# Side-chain substitutions in a minibinder against a phage HP1 protein

A surface that mixes nonpolar helices with charged side chains and exposed loop backbone poses a chemical problem: a binder must cover the hydrophobic groups while finding partners for the polar groups it takes out of water. Here that surface belongs to the uncharacterized 11.3 kDa protein in the lys 3' region of Haemophilus phage HP1, and the binder is a 93-residue helical protein.

Target sequence: MEKTQAQSLLEKLTGNLKDSVTLNVAGVDFTFIRDNAAYDQMLNDIESNNKVTPIKDYLLAIVAREQKEALLEIIHVPTLAAQLAAKVNEVFVPEIQITVKN

Starting binder: SREARYFRREIRRYLRIIRRLLAERDAEEALREAEKFIRFAKERVKANPNSPAHKLAFNVLLFYAHYADLLEKGDYESARAALEIAEEMLRNS

Backbone model:
Amino acid sequence: MEKTQAQSLLEKLTGNLKDSVTLNVAGVDFTFIRDNAAYDQMLNDIESNNKVTPIKDYLLAIVAREQKEALLEIIHVPTLAAQLAAKVNEVFVPEIQITVKN
Amino acid sequence: SREARYFRREIRRYLRIIRRLLAERDAEEALREAEKFIRFAKERVKANPNSPAHKLAFNVLLFYAHYADLLEKGDYESARAALEIAEEMLRNS
Repeated sequence: MEKTQAQSLLEKLTGNLKDSVTLNVAGVDFTFIRDNAAYDQMLNDIESNNKVTPIKDYLLAIVAREQKEALLEIIHVPTLAAQLAAKVNEVFVPEIQITVKN
Repeated sequence: SREARYFRREIRRYLRIIRRLLAERDAEEALREAEKFIRFAKERVKANPNSPAHKLAFNVLLFYAHYADLLEKGDYESARAALEIAEEMLRNS
């Protein structure tokens, strides 16, 4: 059965999205799994009175299950959660070109 | 893009104000300015998360959240490090 143009576009957009990213943190590898709902939750939860905990919770929610305890040992190092989330974001939140056609 | 240039100018403005307030040792006001920026950046990121201007805003939001938290806890060394990382990200983007 031949694919429609819409199915091809969807595959192009999703096929270019990686489902995981592995970051090397001072010689130790951590693998994070794409979870767009968890990303949205983190963004919604960051507030003036709840600044850093949402970032740590996000990373702990998406890290490979067997690495969660190891991440807990280091996630509280100052700025580390922000550094990891920024790198994860480079992979999981792609730039998409959207233009107005006249 | 015009939106990206506008947002970069706003980020530089916030950074300059916060650095001045820290130099004057007005940590309470520096914290209030950082919290204003958190709200500003969060609003922009939510509106269009896939824009280059808003991806920069999101990354800077993460570091400002840490900066404000560390400043509130009195860890000025780490707070300054967080601010410096944000400035470097802005300079390289």

All structures and binding outcomes here are computed predictions, not measurements. Each round alters the parent, the best design so far, and is compared with it. Target residues are labelled as such; all others belong to the binder.

## Round 1: K42S, N50F, F63Y and I85H

K42 hydrogen-bonds to the backbone of target N44 and I46, and N50 to that of target P94. F63 rests on target A82 and Q83, while I85 grazes target T79 and Q83.

Following these substitutions, predicted binding is essentially unaltered, so the parent stays. S42 and F50 lose their hydrogen bonds, but Y63 reaches target A86 and H85 bonds to target Q83. Gains may offset losses.

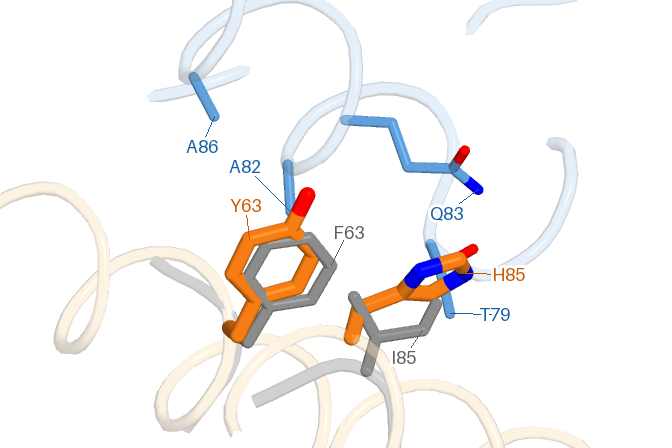
F63Y and I85H near target T79, A82, Q83 and A86, with old side chains gray, new ones orange and target residues blue. Throughout, dashed lines are the polar contacts of just the one model drawn; some don't hold up in repeat predictions, and the text doesn't count them.

## Round 2: H66T

H66, on helix 3, lies against target V52, T79, A81 and A82.

The prediction makes H66T a winner, and it is carried forward. T66 touches only target T79, and I85 settles against target Q83. A small side chain probably suits this largely nonpolar spot better than a bulky, polar imidazole.

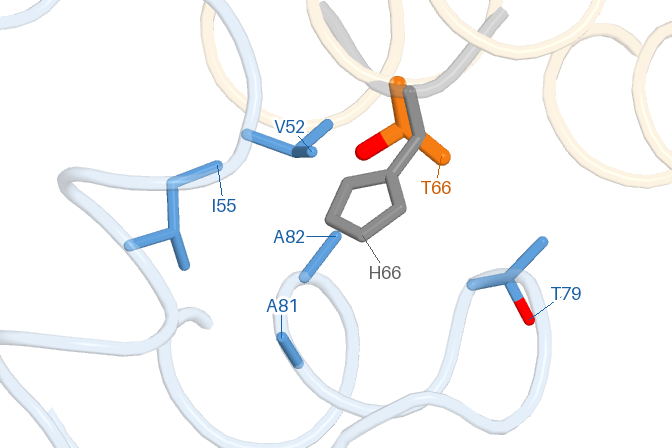
H66T among target V52, I55, T79, A81 and A82.

## Round 3: K55Q, L70F and A82Q

On helix 3, K55 contacts target E95 and L70 contacts target P78. Binder A82, on helix 4, brushes target T79.

This variant is predicted to be a far weaker binder than the parent and is dropped. Q55 bonds to the backbone of target V93, F70 stays on target P78, and Q82 meets target T79, while E35 loses packing. Lost charge near target E95 or crowding by the larger residues could be responsible.

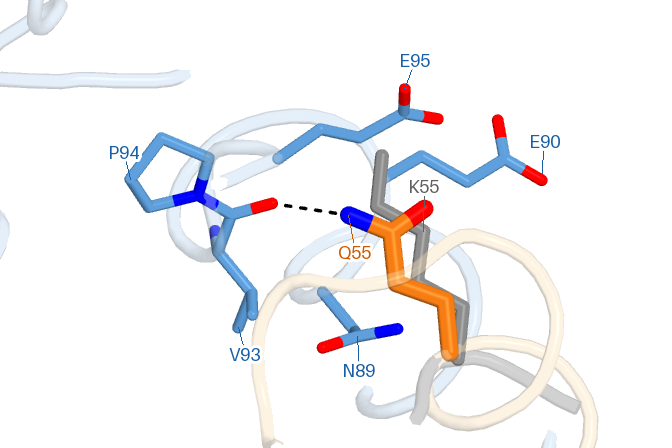
K55Q near target E90, V93, P94 and E95.

## Round 4: E35T, I38A and K46R

On helix 2, E35 forms a salt bridge with target K51. I38 lightly touches target I46, E47 and K51, and K46 grazes target N44.

If you make these substitutions, predicted binding goes down, so the parent stays. T35 loses the bridge, A38 has no lasting contact, and R46 still only grazes target N44. The binder shifts and K42 loses backbone hydrogen bonds, suggesting that helix 2 is less well anchored.

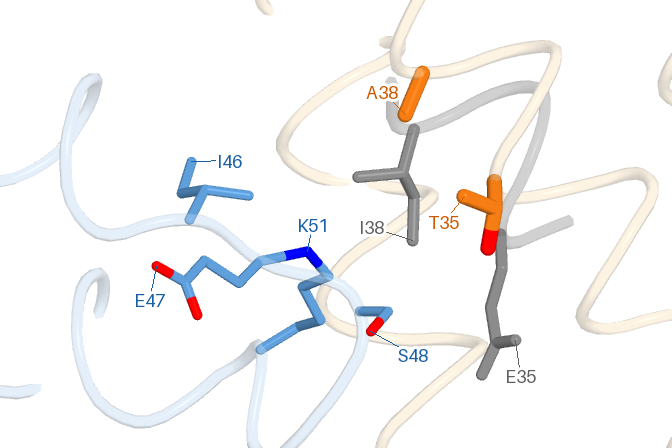
E35T and I38A facing target I46, E47, S48 and K51.

## Round 5: N50G

Loop residue N50 hydrogen-bonds to the backbone of target P94 and pairs its own backbone with that of target I96.

Relative to the parent, computed binding persists about unchanged, and N50G is not adopted in this round. Glycine keeps the pairing with target I96, so the asparagine side chain appears dispensable.

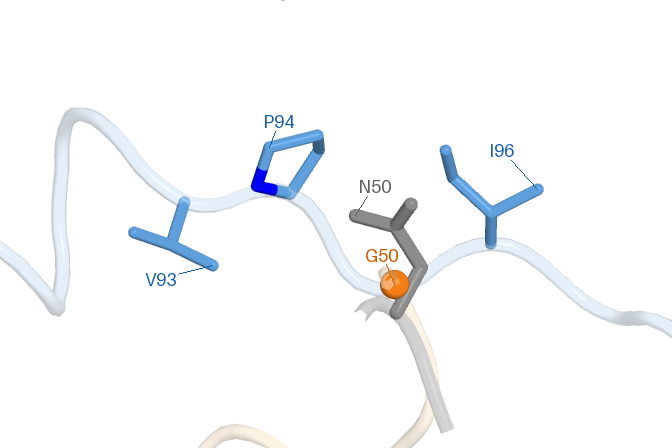
N50G beside target V93, P94 and I96.

## Round 6: E35H, N50F and A65W

E35 and helix 3 residue A65 both contact target K51, while N50 engages target P94 and I96.

With this set included, the binder is expected to underperform the parent, which is retained. W65 reaches target I46, N50 and K51, and F50 covers target I96 and I98. However, H35 forms no salt bridge and K42 loses backbone bonds, which may outweigh the added packing.

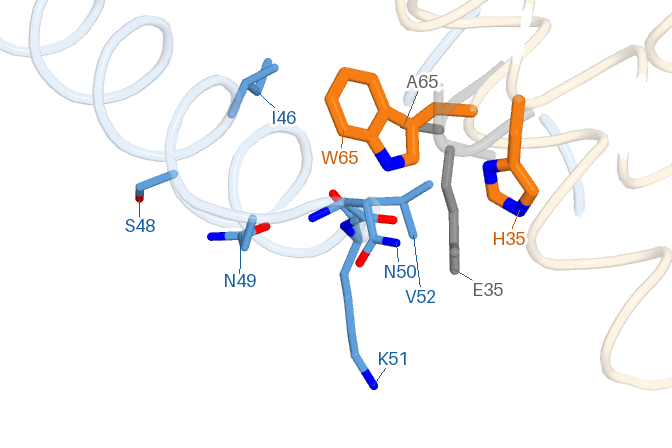
A65W and E35H near target I46, S48, N50 and K51.

## Round 7: E35S, N50G, D69E and S78T

E35 pairs with target K51 and N50 with target I96. D69 lies against target K51 and V52, and S78 against target P78.

Following these changes, predicted binding is reduced, and none is kept. E69 gains a bond to the backbone of target V52 and T78 stays on target P78, but S35 and G50 make only glancing contacts. The missing salt bridge is again a plausible cause, alongside the loosened loop.

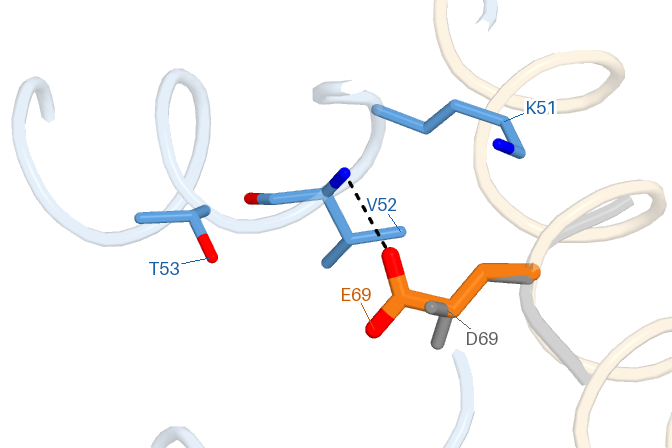
D69E beside target K51, V52 and T53.

## Round 8: E35T, I38V, N50G and F63L

E35 and I38 face target K51, N50 meets target P94 and I96, and F63 covers target A82 and Q83.

This set counts as a predicted loser, leaving the parent in place. G50 keeps its backbone pairing, but T35 and V38 scarcely reach the target, and L63 retains only target A82. Every set replacing E35 has ranked lower, which suggests that target K51 needs an acidic partner, although none isolates the effect.

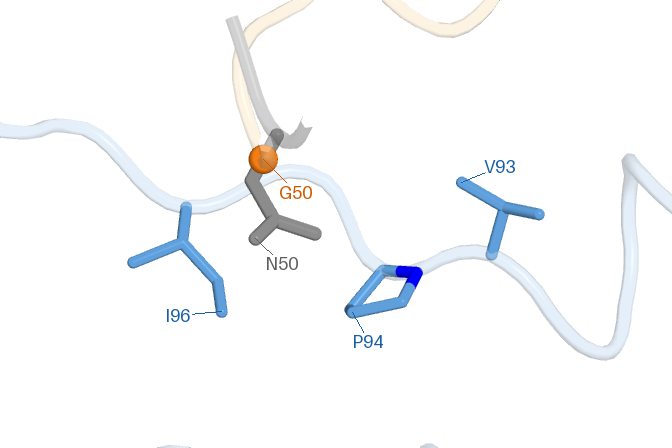
N50G with target V93, P94 and I96.

## Round 9: I18G, L31E and N50G

I18 on helix 1 and L31 on helix 2 have no persistent target contact. N50 bonds to target P94 and I96.

This variant is predicted to be a far stronger binder than the parent and replaces it. E31 touches target S48 and takes over from E35 in the salt bridge to target K51, while I38 packs against target I46 and E47. G50 keeps its backbone bond, and G18 stays off the interface. Since N50G alone was neutral, a better-placed carboxylate is the likeliest explanation, but an indirect effect of I18G cannot be excluded.

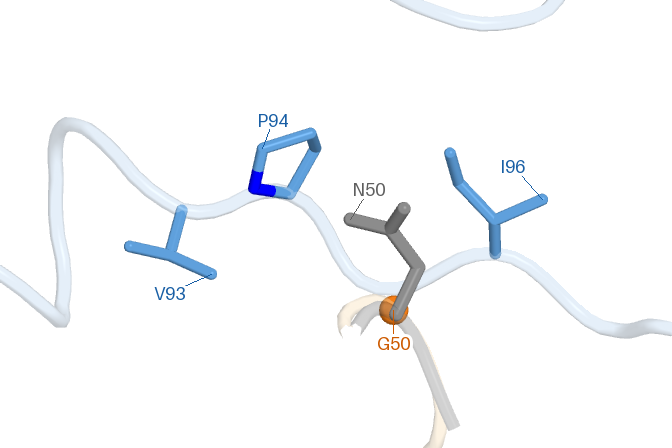
N50G alongside target V93, P94 and I96.

## Round 10: F7V, K46R, F63Q and A81E

F7 and binder A81 make no lasting target contact. K46 touches target L43 and bonds to target N44, while F63 covers target A82, Q83 and A86.

If you make these substitutions, predicted binding goes up, and all four enter the parent. Q63 bonds to the backbone of target T79, and E81 packs against the same residue. R46 keeps the bond to target N44, and V7 remains out of contact. Better polar complementarity around target T79 may explain the gain.

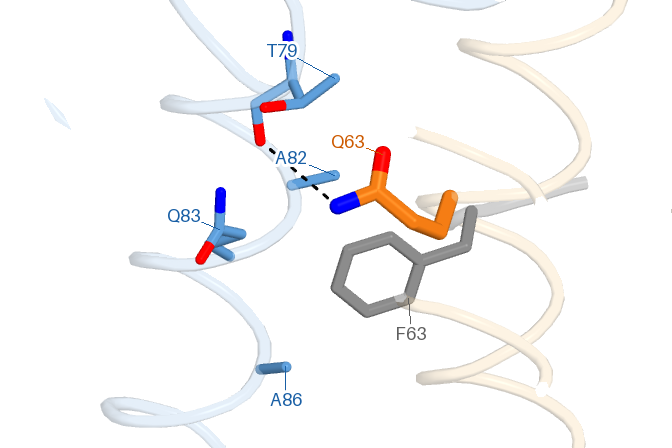
F63Q among target T79, A82, Q83 and A86.

## Round 11: K42M

K42 now bonds to the backbone of target L43 and I46 and forms a salt bridge with target E47.

Relative to the parent, modelled binding deteriorates, so lysine stays. Methionine still packs against target L43 but lacks the ammonium group, whose interactions probably matter here. K42S was tolerated in round 1, but in a different parent and with possibly compensating substitutions.

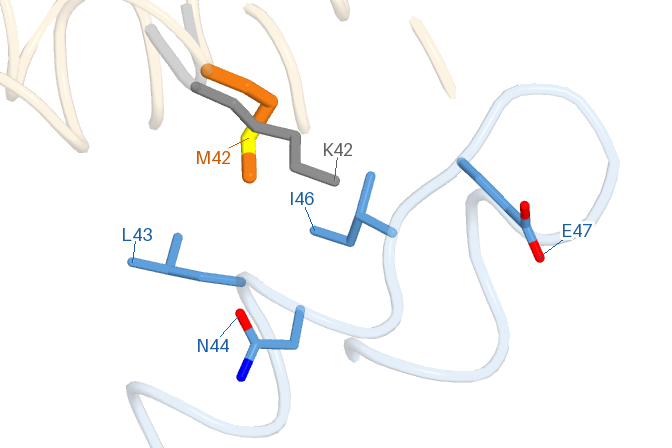
K42M near target L43, N44, I46 and E47.

## Round 12: I38Y

I38 nestles against target I46, E47 and K51.

As long as I38Y is included, the binder is expected to underperform the parent, so isoleucine stays. Tyrosine bonds to the backbone of target I46, while K42 loses its own bond there and its bridge to target E47. The larger ring seems to displace a useful neighbour.

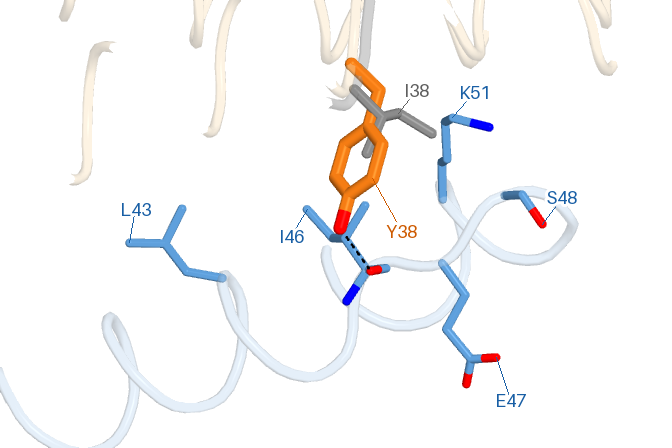
I38Y facing target L43, I46, E47 and K51.

## Round 13: Y14R, R46K and N59F

Y14 lies off the interface, and R46 bonds to target N44. N59, on helix 3, touches target A86 and hydrogen-bonds to target N89 and E90.

Following these substitutions, predicted binding is reduced, and the parent stands. R14 has no lasting contact, and K46 keeps the bond to target N44. F59 touches the same residues as asparagine but cannot hydrogen-bond to them, which is the likeliest cost.

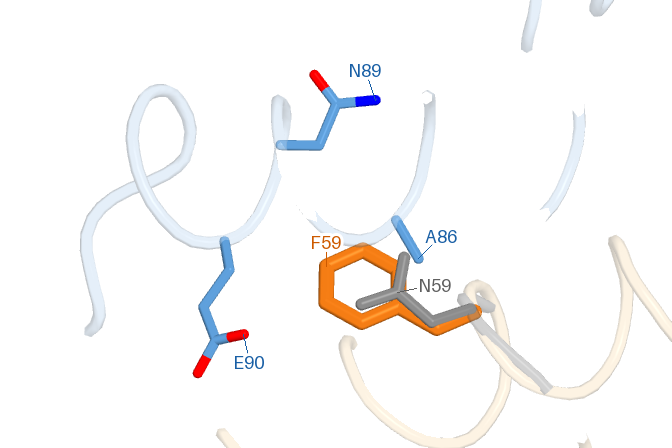
N59F beside target A86, N89 and E90.

## Round 14: K55E, F58V and I85N

K55 forms a salt bridge with target E95. F58, on helix 3, covers target Y39, M42, L43 and I46, and I85 contacts target T79 and Q83.

The prediction makes this set a loser by a slight margin, and it is set aside. E55 loses the bridge but bonds to the backbone of target E90. V58 keeps only target Y39 and L43, and N85 only target Q83. New contacts, including L62 against target M42, may cushion these losses.

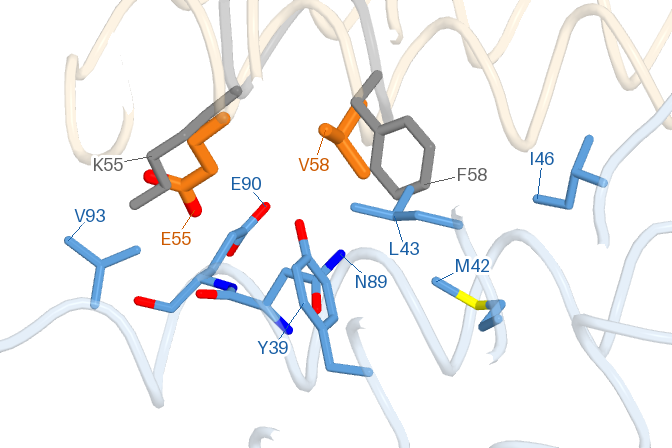
F58V and K55E near target Y39, M42, L43, I46, E90 and V93.

## Round 15: F58M, N59V and E81S

F58 occupies the hydrophobic patch around target L43, N59 bonds to target N89 and E90, and E81 rests on target T79.

This variant is predicted to be a weaker binder than the parent and is dropped. M58 retains only target L43, V59 only target A86, and S81 hardly reaches target T79. Lost aromatic packing and lost hydrogen bonds may both contribute.

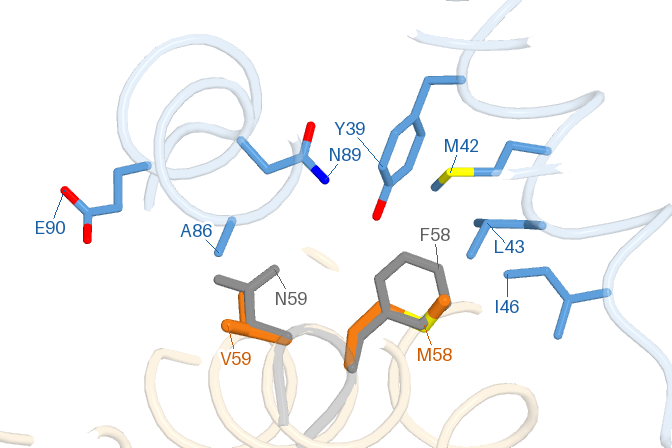
F58M and N59V near target Y39, M42, L43, A86, N89 and E90.

## The final design

The best of the series is the round 10 variant, predicted to bind far better than the start, with a confidently modelled interface. It carries F7V, I18G, L31E, K46R, N50G, F63Q, H66T and A81E.

Final binder: SREARYVRREIRRYLRIGRRLLAERDAEEAEREAEKFIRFAKERVRANPGSPAHKLAFNVLLQYATYADLLEKGDYESAREALEIAEEMLRNS

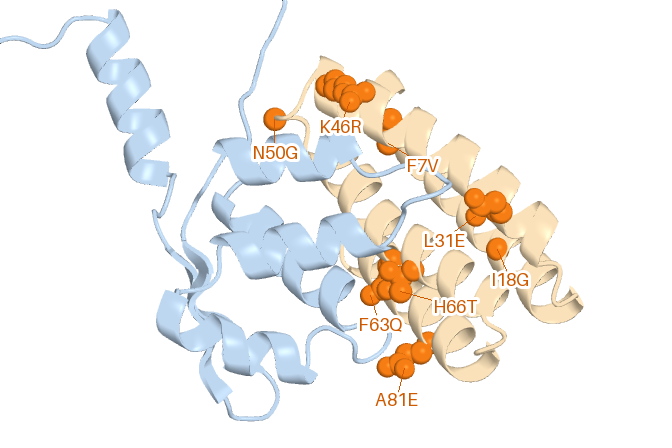
The final complex, with the target pale blue, the binder pale orange and side chains that differ from the start as orange spheres.

## What this target wants

On helix 2, the predictions favor a carboxylate for target K51, supplied by E31 in the best design. They also favor lysine at 42 for target E47 and the nearby backbone, with isoleucine beside it at 38.

On helix 3, they favor aromatic F58 over target Y39, M42, L43 and I46, hydrogen-bonding amides at 59 and 63, and threonine over histidine at 66. L62 adds nonpolar packing but was never varied. K55 pairs with target E95, and glycine suffices at loop position 50. Only the preferences at 38, 42, 50 and 66 rest on single substitutions; the others are inferred from combinations.

The predictions argue against leaving target K51 without an acidic partner, putting nonpolar residues at 42 or 59, and adding bulk that gains contacts at the expense of existing polar bonds.